The target is RelE, the toxin of a bacterial toxin–antitoxin addiction module. The site is a surface where two helices lie beside an exposed β-strand edge, and the starting design is an 86-residue minibinder.

Target sequence: MRPQAELDIDEAYRWYEMQRDGLGDAFLQSVSDALERIKENPDGYQLIDGQKRRVLLHGFPYSLFFTIVDETVAVLGCFHASRNPTVWKKRR

Starting binder: QNSHRRITLNLNPKPGEPVLIFEDEPYEVRLIWDKDKDGKDIYIVEMVEIRKGKEKVLKRQKVKKKDSVRIFFHFANEVIDIIANQ

Here is the predicted structure of the unmutated complex.
Amino acid sequence: MRPQAELDIDEAYRWYEMQRDGLGDAFLQSVSDALERIKENPDGYQLIDGQKRRVLLHGFPYSLFFTIVDETVAVLGCFHASRNPTVWKKRR
Amino acid sequence: QNSHRRITLNLNPKPGEPVLIFEDEPYEVRLIWDKDKDGKDIYIVEMVEIRKGKEKVLKRQKVKKKDSVRIFFHFANEVIDIIANQ
């Protein structure tokens, strides 16, 4: 088995669905809400490493990591708050 | 080698343009915002296969706004499963 870049959301979703029916969908809703917050104020999120920014998910101990290029946001990953920083710092 | 998976968000989509794109060559999943003939917002999630610049729509579903991102990720998960089973 090989974890892939950007598979983090799928892994979190499946894990939460195994815990309780519907919890994975609640997790995806928190991702959706975070994407809306980014869309409303993309430059309002603090730079944490060069061009990378972080937004916390509400209700789940995860953050989305992203960069902004022109009018687009590239989602680099979605990591649990306890995850080693080197994992997301290597994403481009 | 599957490091080419990407999710991008369009900050200023026009009607008919994707809001979210998941890319995992040769597949793409798109969440599209558009207007119907009455000017009301509609949301479409589609899965496409792109080979040599030609698109083939594999799956398309009109969705409610509130479900759109969830269904987008479900389609993206299907692409991940398709590639894993090849």

In the starting model, binder Ile7 and Leu9 pair through backbone hydrogen bonds with target Val75 and Val73, while a binder helix lies against the target's helices. All structures and binding effects here are computed, and none has been measured. Each round is compared with the parent, the best design up to that point.

## Round 1: R5L

Is the R5L variant predicted to be the better binder? No, it is predicted to be far worse. Binder Arg5, in a loop, rests against target Gln4, whereas leucine only grazes target Leu7. A long, polar side chain seems to suit this spot better.

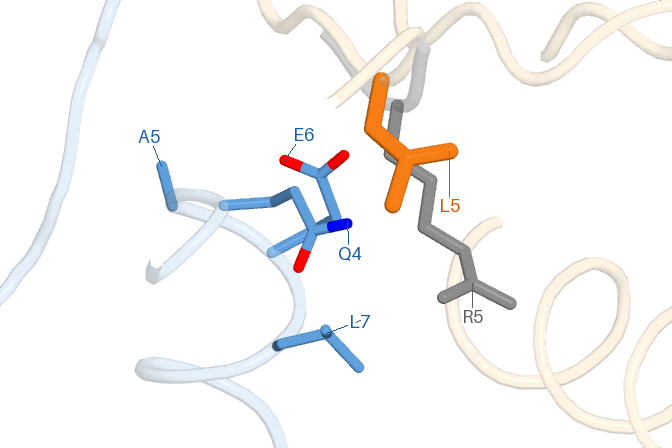
R5L near target Gln4 and Leu7, with the old side chain gray, the new one orange and target residues blue. Throughout, dashed lines are the polar contacts of just the one model drawn; the text counts only contacts that most of the models share.

## Round 2: L11F and R70F

Does the L11F, R70F variant retain, exceed or fall short of the parent's predicted binding? It falls far short. In the parent, loop residue Leu11 nestles among target Lys39, Pro42, Glu71 and Val73, and helix residue Arg70 lies against target Asp25 and Leu28. With both phenylalanines, the binder cannot be reliably placed, and neither replacement can be blamed alone.

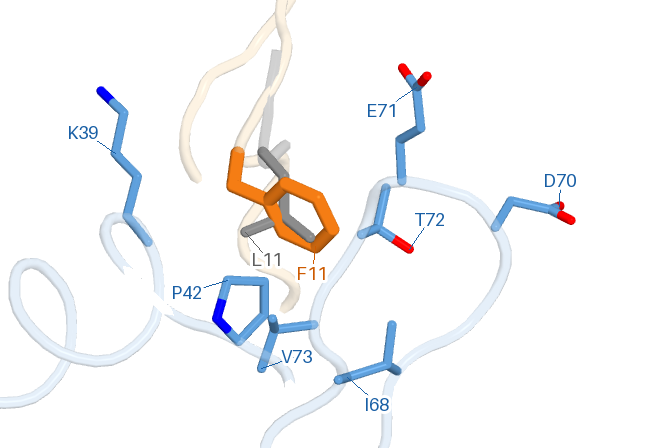
L11F among target Lys39, Pro42, Glu71 and Val73.

## Round 3: S3V and R70W

Do S3V and R70W make a better or a worse binder? A worse one, by prediction. Binder Trp70 still touches target Asp25 and Leu28, and adds a hydrogen bond to Asp25, while loop position 3 loses a faint contact with target Ala5. These contacts do not explain the decline.

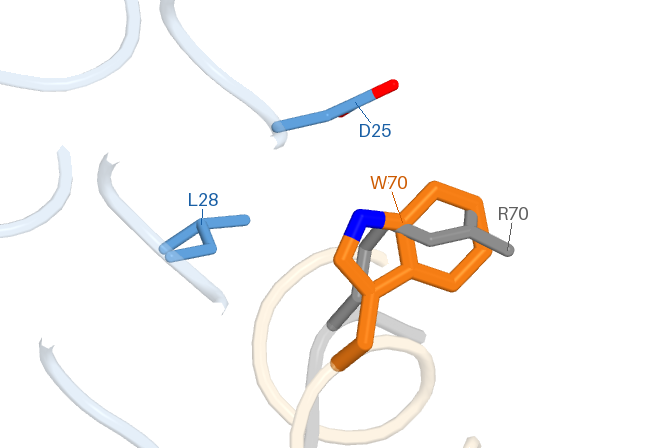
R70W beside target Asp25 and Leu28.

## Round 4: L11R

Is L11R predicted to improve on the parent? No, it comes out far worse. Binder Arg11 keeps the backbone hydrogen bond to target Glu71 but loses contact with target Lys39. A positive charge is probably unwelcome in a partly hydrophobic niche bordered by a lysine.

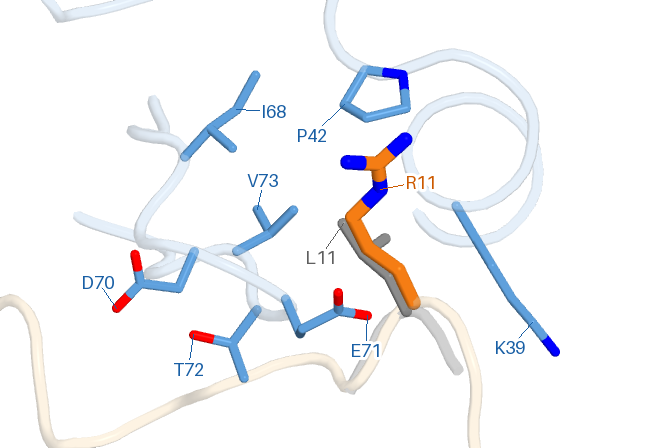
L11R with target Lys39, Pro42, Glu71 and Val73.

## Round 5: F73K

Does F73K match, beat or trail the parent's predicted binding? It trails by a wide margin. Phe73, on the binder's helix, sits against a hydrophobic patch formed by target Ile9, Leu28 and Val31. With lysine, the model finds no dependable arrangement, plausibly because burying a charge there is costly.

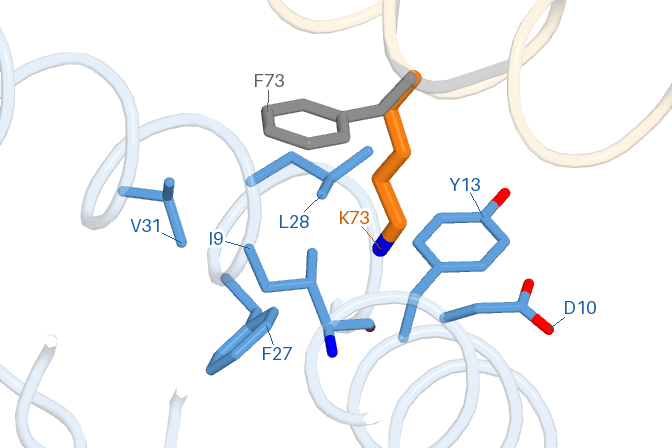
F73K laid onto the parent's pose, near target Ile9, Leu28 and Val31.

## Round 6: F73I

Does F73I turn this into a better or a worse binder? A worse one, the prediction says. Binder Ile73 makes no consistent contact with the patch that phenylalanine covers. Isoleucine is hydrophobic too, but it is shorter and likely fills the space less well.

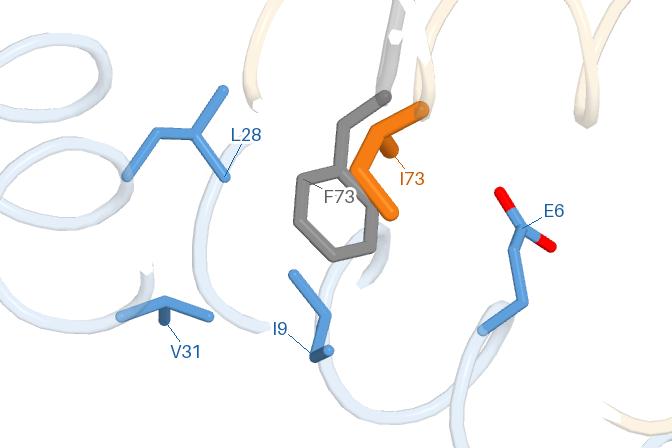
F73I facing target Ile9, Leu28 and Val31.

## Round 7: L11M

Is the L11M variant expected to bind better? No, it is expected to bind worse. Methionine keeps all of leucine's target partners, and binder Arg70 even gains a salt bridge to target Asp25. The contacts leave the result unexplained, though holding a more flexible side chain still may carry a cost.

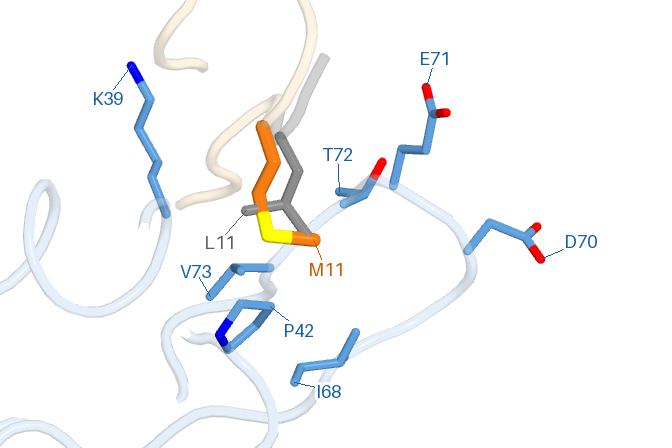
L11M among target Lys39, Pro42, Glu71 and Val73.

## Round 8: R70H

Does R70H retain, exceed or fall short of the parent's modelled binding? It falls short. Binder His70 stays against target Asp25 and Leu28 and forms a hydrogen bond to the Asp25 backbone. Further along the helix, however, binder Asn77 loses its hydrogen bond to target Asp10, which may outweigh the local gain.

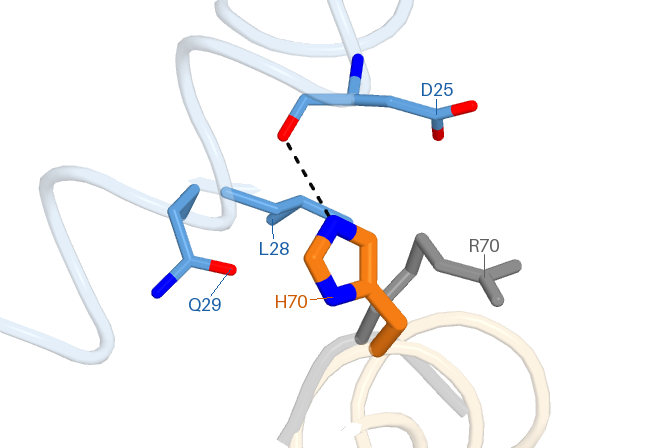
R70H beside target Asp25, Leu28 and Gln29.

## Round 9: I7L and T8V

Do I7L and T8V make the binder better or worse? Neither: predicted binding is comparable, and the parent stays. On the binder's pairing strand, Leu7 keeps its contact and backbone hydrogen bond with target Val75, while position 8 shifts from target Ala74 to Thr72. Pairing through the backbone probably makes these conservative changes easy to absorb.

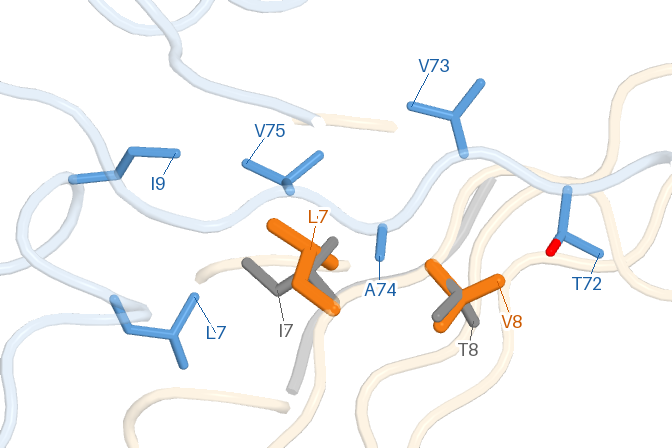
I7L and T8V alongside target Thr72, Val73, Ala74 and Val75.

## Round 10: W33R

Is W33R predicted to strengthen binding? No, it is predicted to weaken it. Trp33, on the binder's third strand, has no lasting contact with the target, but arginine brings a positive charge close to target Lys39. Repulsion is a likely contributor, as is the loss of the salt bridge between binder Asp81 and target Arg14.

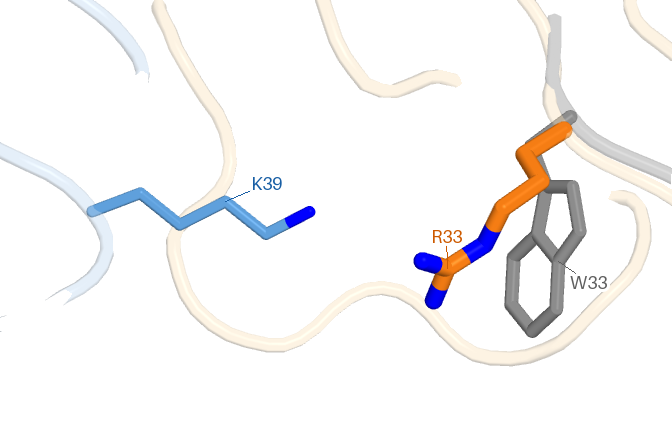
W33R near target Lys39.

## Round 11: F73R

Does F73R equal, surpass or fall below the parent in computed binding? It falls far below. The binder gives up the ring that meets target Ile9, Leu28 and Val31, and its placement becomes uncertain. As with lysine, the patch appears to reject a positive charge.

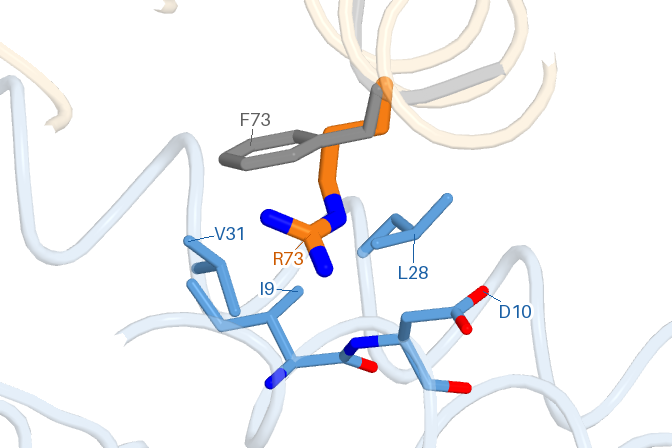
F73R laid onto the parent's pose, near target Ile9, Leu28 and Val31.

## Round 12: N2K and F73I

Do N2K and F73I together give a better or a worse binder? A worse one, as modelled. Binder loop position 2 loses a glancing contact with target Gln4, and Ile73 now reaches target Ile9 and Leu28 but misses Val31. F73I alone is also predicted worse, so it could account for the decline.

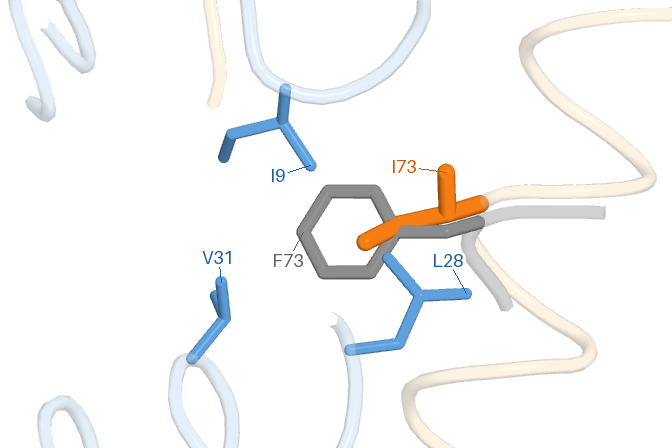
F73I with target Ile9, Leu28 and Val31.

## Round 13: H4N and N77S

Is the H4N, N77S variant predicted to be the better binder? Yes, and it becomes the parent. On the binder's helix, Asn77 touches and hydrogen-bonds to target Asp10, whereas Ser77 bonds to both Asp10 and Arg14. A small hydroxyl, able to donate and accept hydrogen bonds, plausibly suits this charged pair. Binder loop position 4 stays off the target either way, but the two replacements are not tested separately.

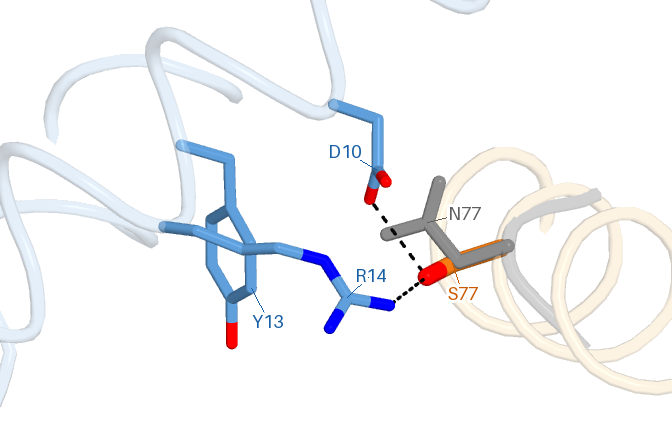
N77S beside target Asp10, Tyr13 and Arg14.

## Round 14: M47I

Does M47I retain, exceed or fall short of the new parent's predicted binding? It roughly retains it and is not carried forward. Position 47, on the binder's fourth strand, makes no regular target contact with either side chain, which fits a neutral result.

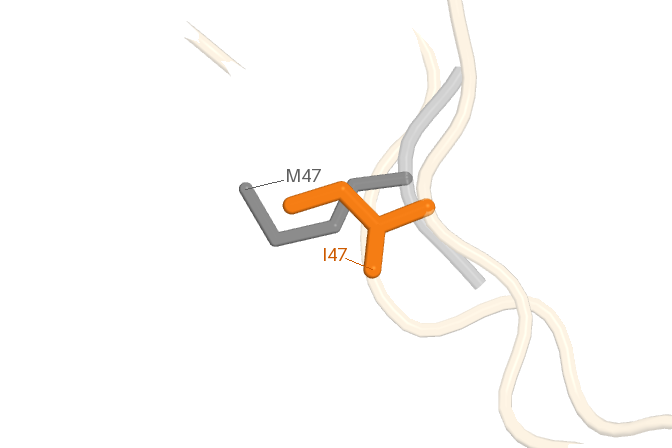
M47I, with no target residue close enough to draw.

## Round 15: D24N

Does D24N make a better or a worse binder? A better one, by prediction, so the replacement is kept. Neither Asp24 nor Asn24, on the binder's second strand, consistently touches the target, so contacts offer no explanation. Removing a negative charge might help at longer range or within the binder's fold.

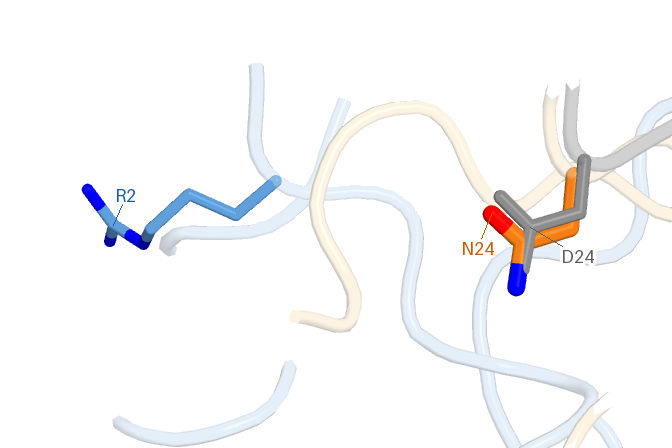
D24N with target Arg2.

## Round 16: N12K

Is N12K predicted to bind better than the parent? Yes, and it is carried forward. Binder loop residue Asn12 hydrogen-bonds to target Glu71, and lysine gives up that bond while staying in contact. Attraction between opposite charges may explain the gain, although no salt bridge appears in the model.

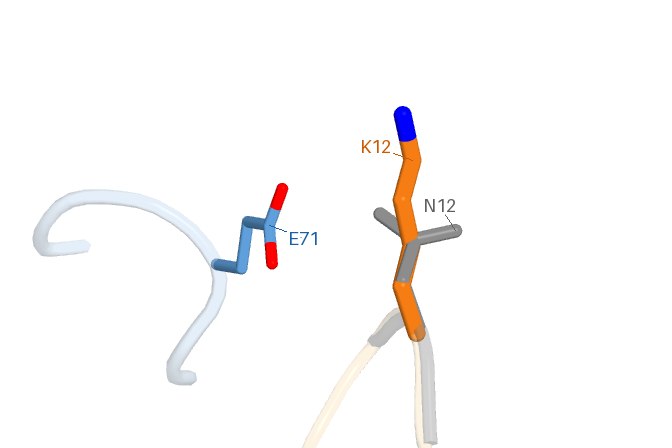
N12K beside target Glu71.

## The resulting design

The best design carries H4N, N12K, D24N and N77S. It is predicted to bind far better than the starting binder, and its interface is modelled with confidence.

Final binder: QNSNRRITLNLKPKPGEPVLIFENEPYEVRLIWDKDKDGKDIYIVEMVEIRKGKEKVLKRQKVKKKDSVRIFFHFASEVIDIIANQ

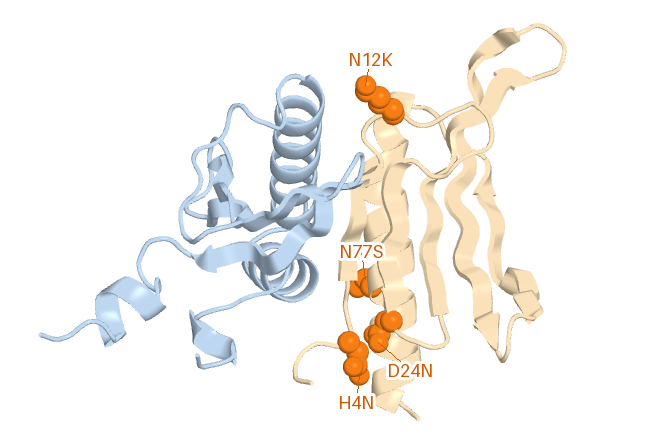
The whole final complex, with the target pale blue, the binder pale orange and side chains that differ from the start as orange spheres.

## What RelE wants from a binder

The predictions favor a strand that pairs with target Val73 and Val75 through binder positions 9 and 7, supported by two hydrophobic anchors. One is phenylalanine at binder position 73, covering target Ile9, Leu28 and Val31, where isoleucine does worse and lysine or arginine far worse. The other is leucine at binder position 11, preferred over both methionine and arginine.

Around these anchors, the predictions favor polar side chains matched to the target's charges. In the final model, binder Arg5 pairs with target Asp8, binder Asp81 with target Arg14, and binder Lys12 and Arg70 rest against target Glu71 and Asp25, respectively. Binder His74 hydrogen-bonds to target Tyr13 and Asp25. Binder Ser77, favored together with Asn4, links target Asp10 and Arg14.

The changes to avoid, on these predictions, are positive charge at either anchor, leucine in place of binder Arg5 and histidine in place of binder Arg70. Residues outside the interface count too: arginine at binder position 33, near target Lys39, is disfavored, while asparagine is preferred to aspartate at binder position 24.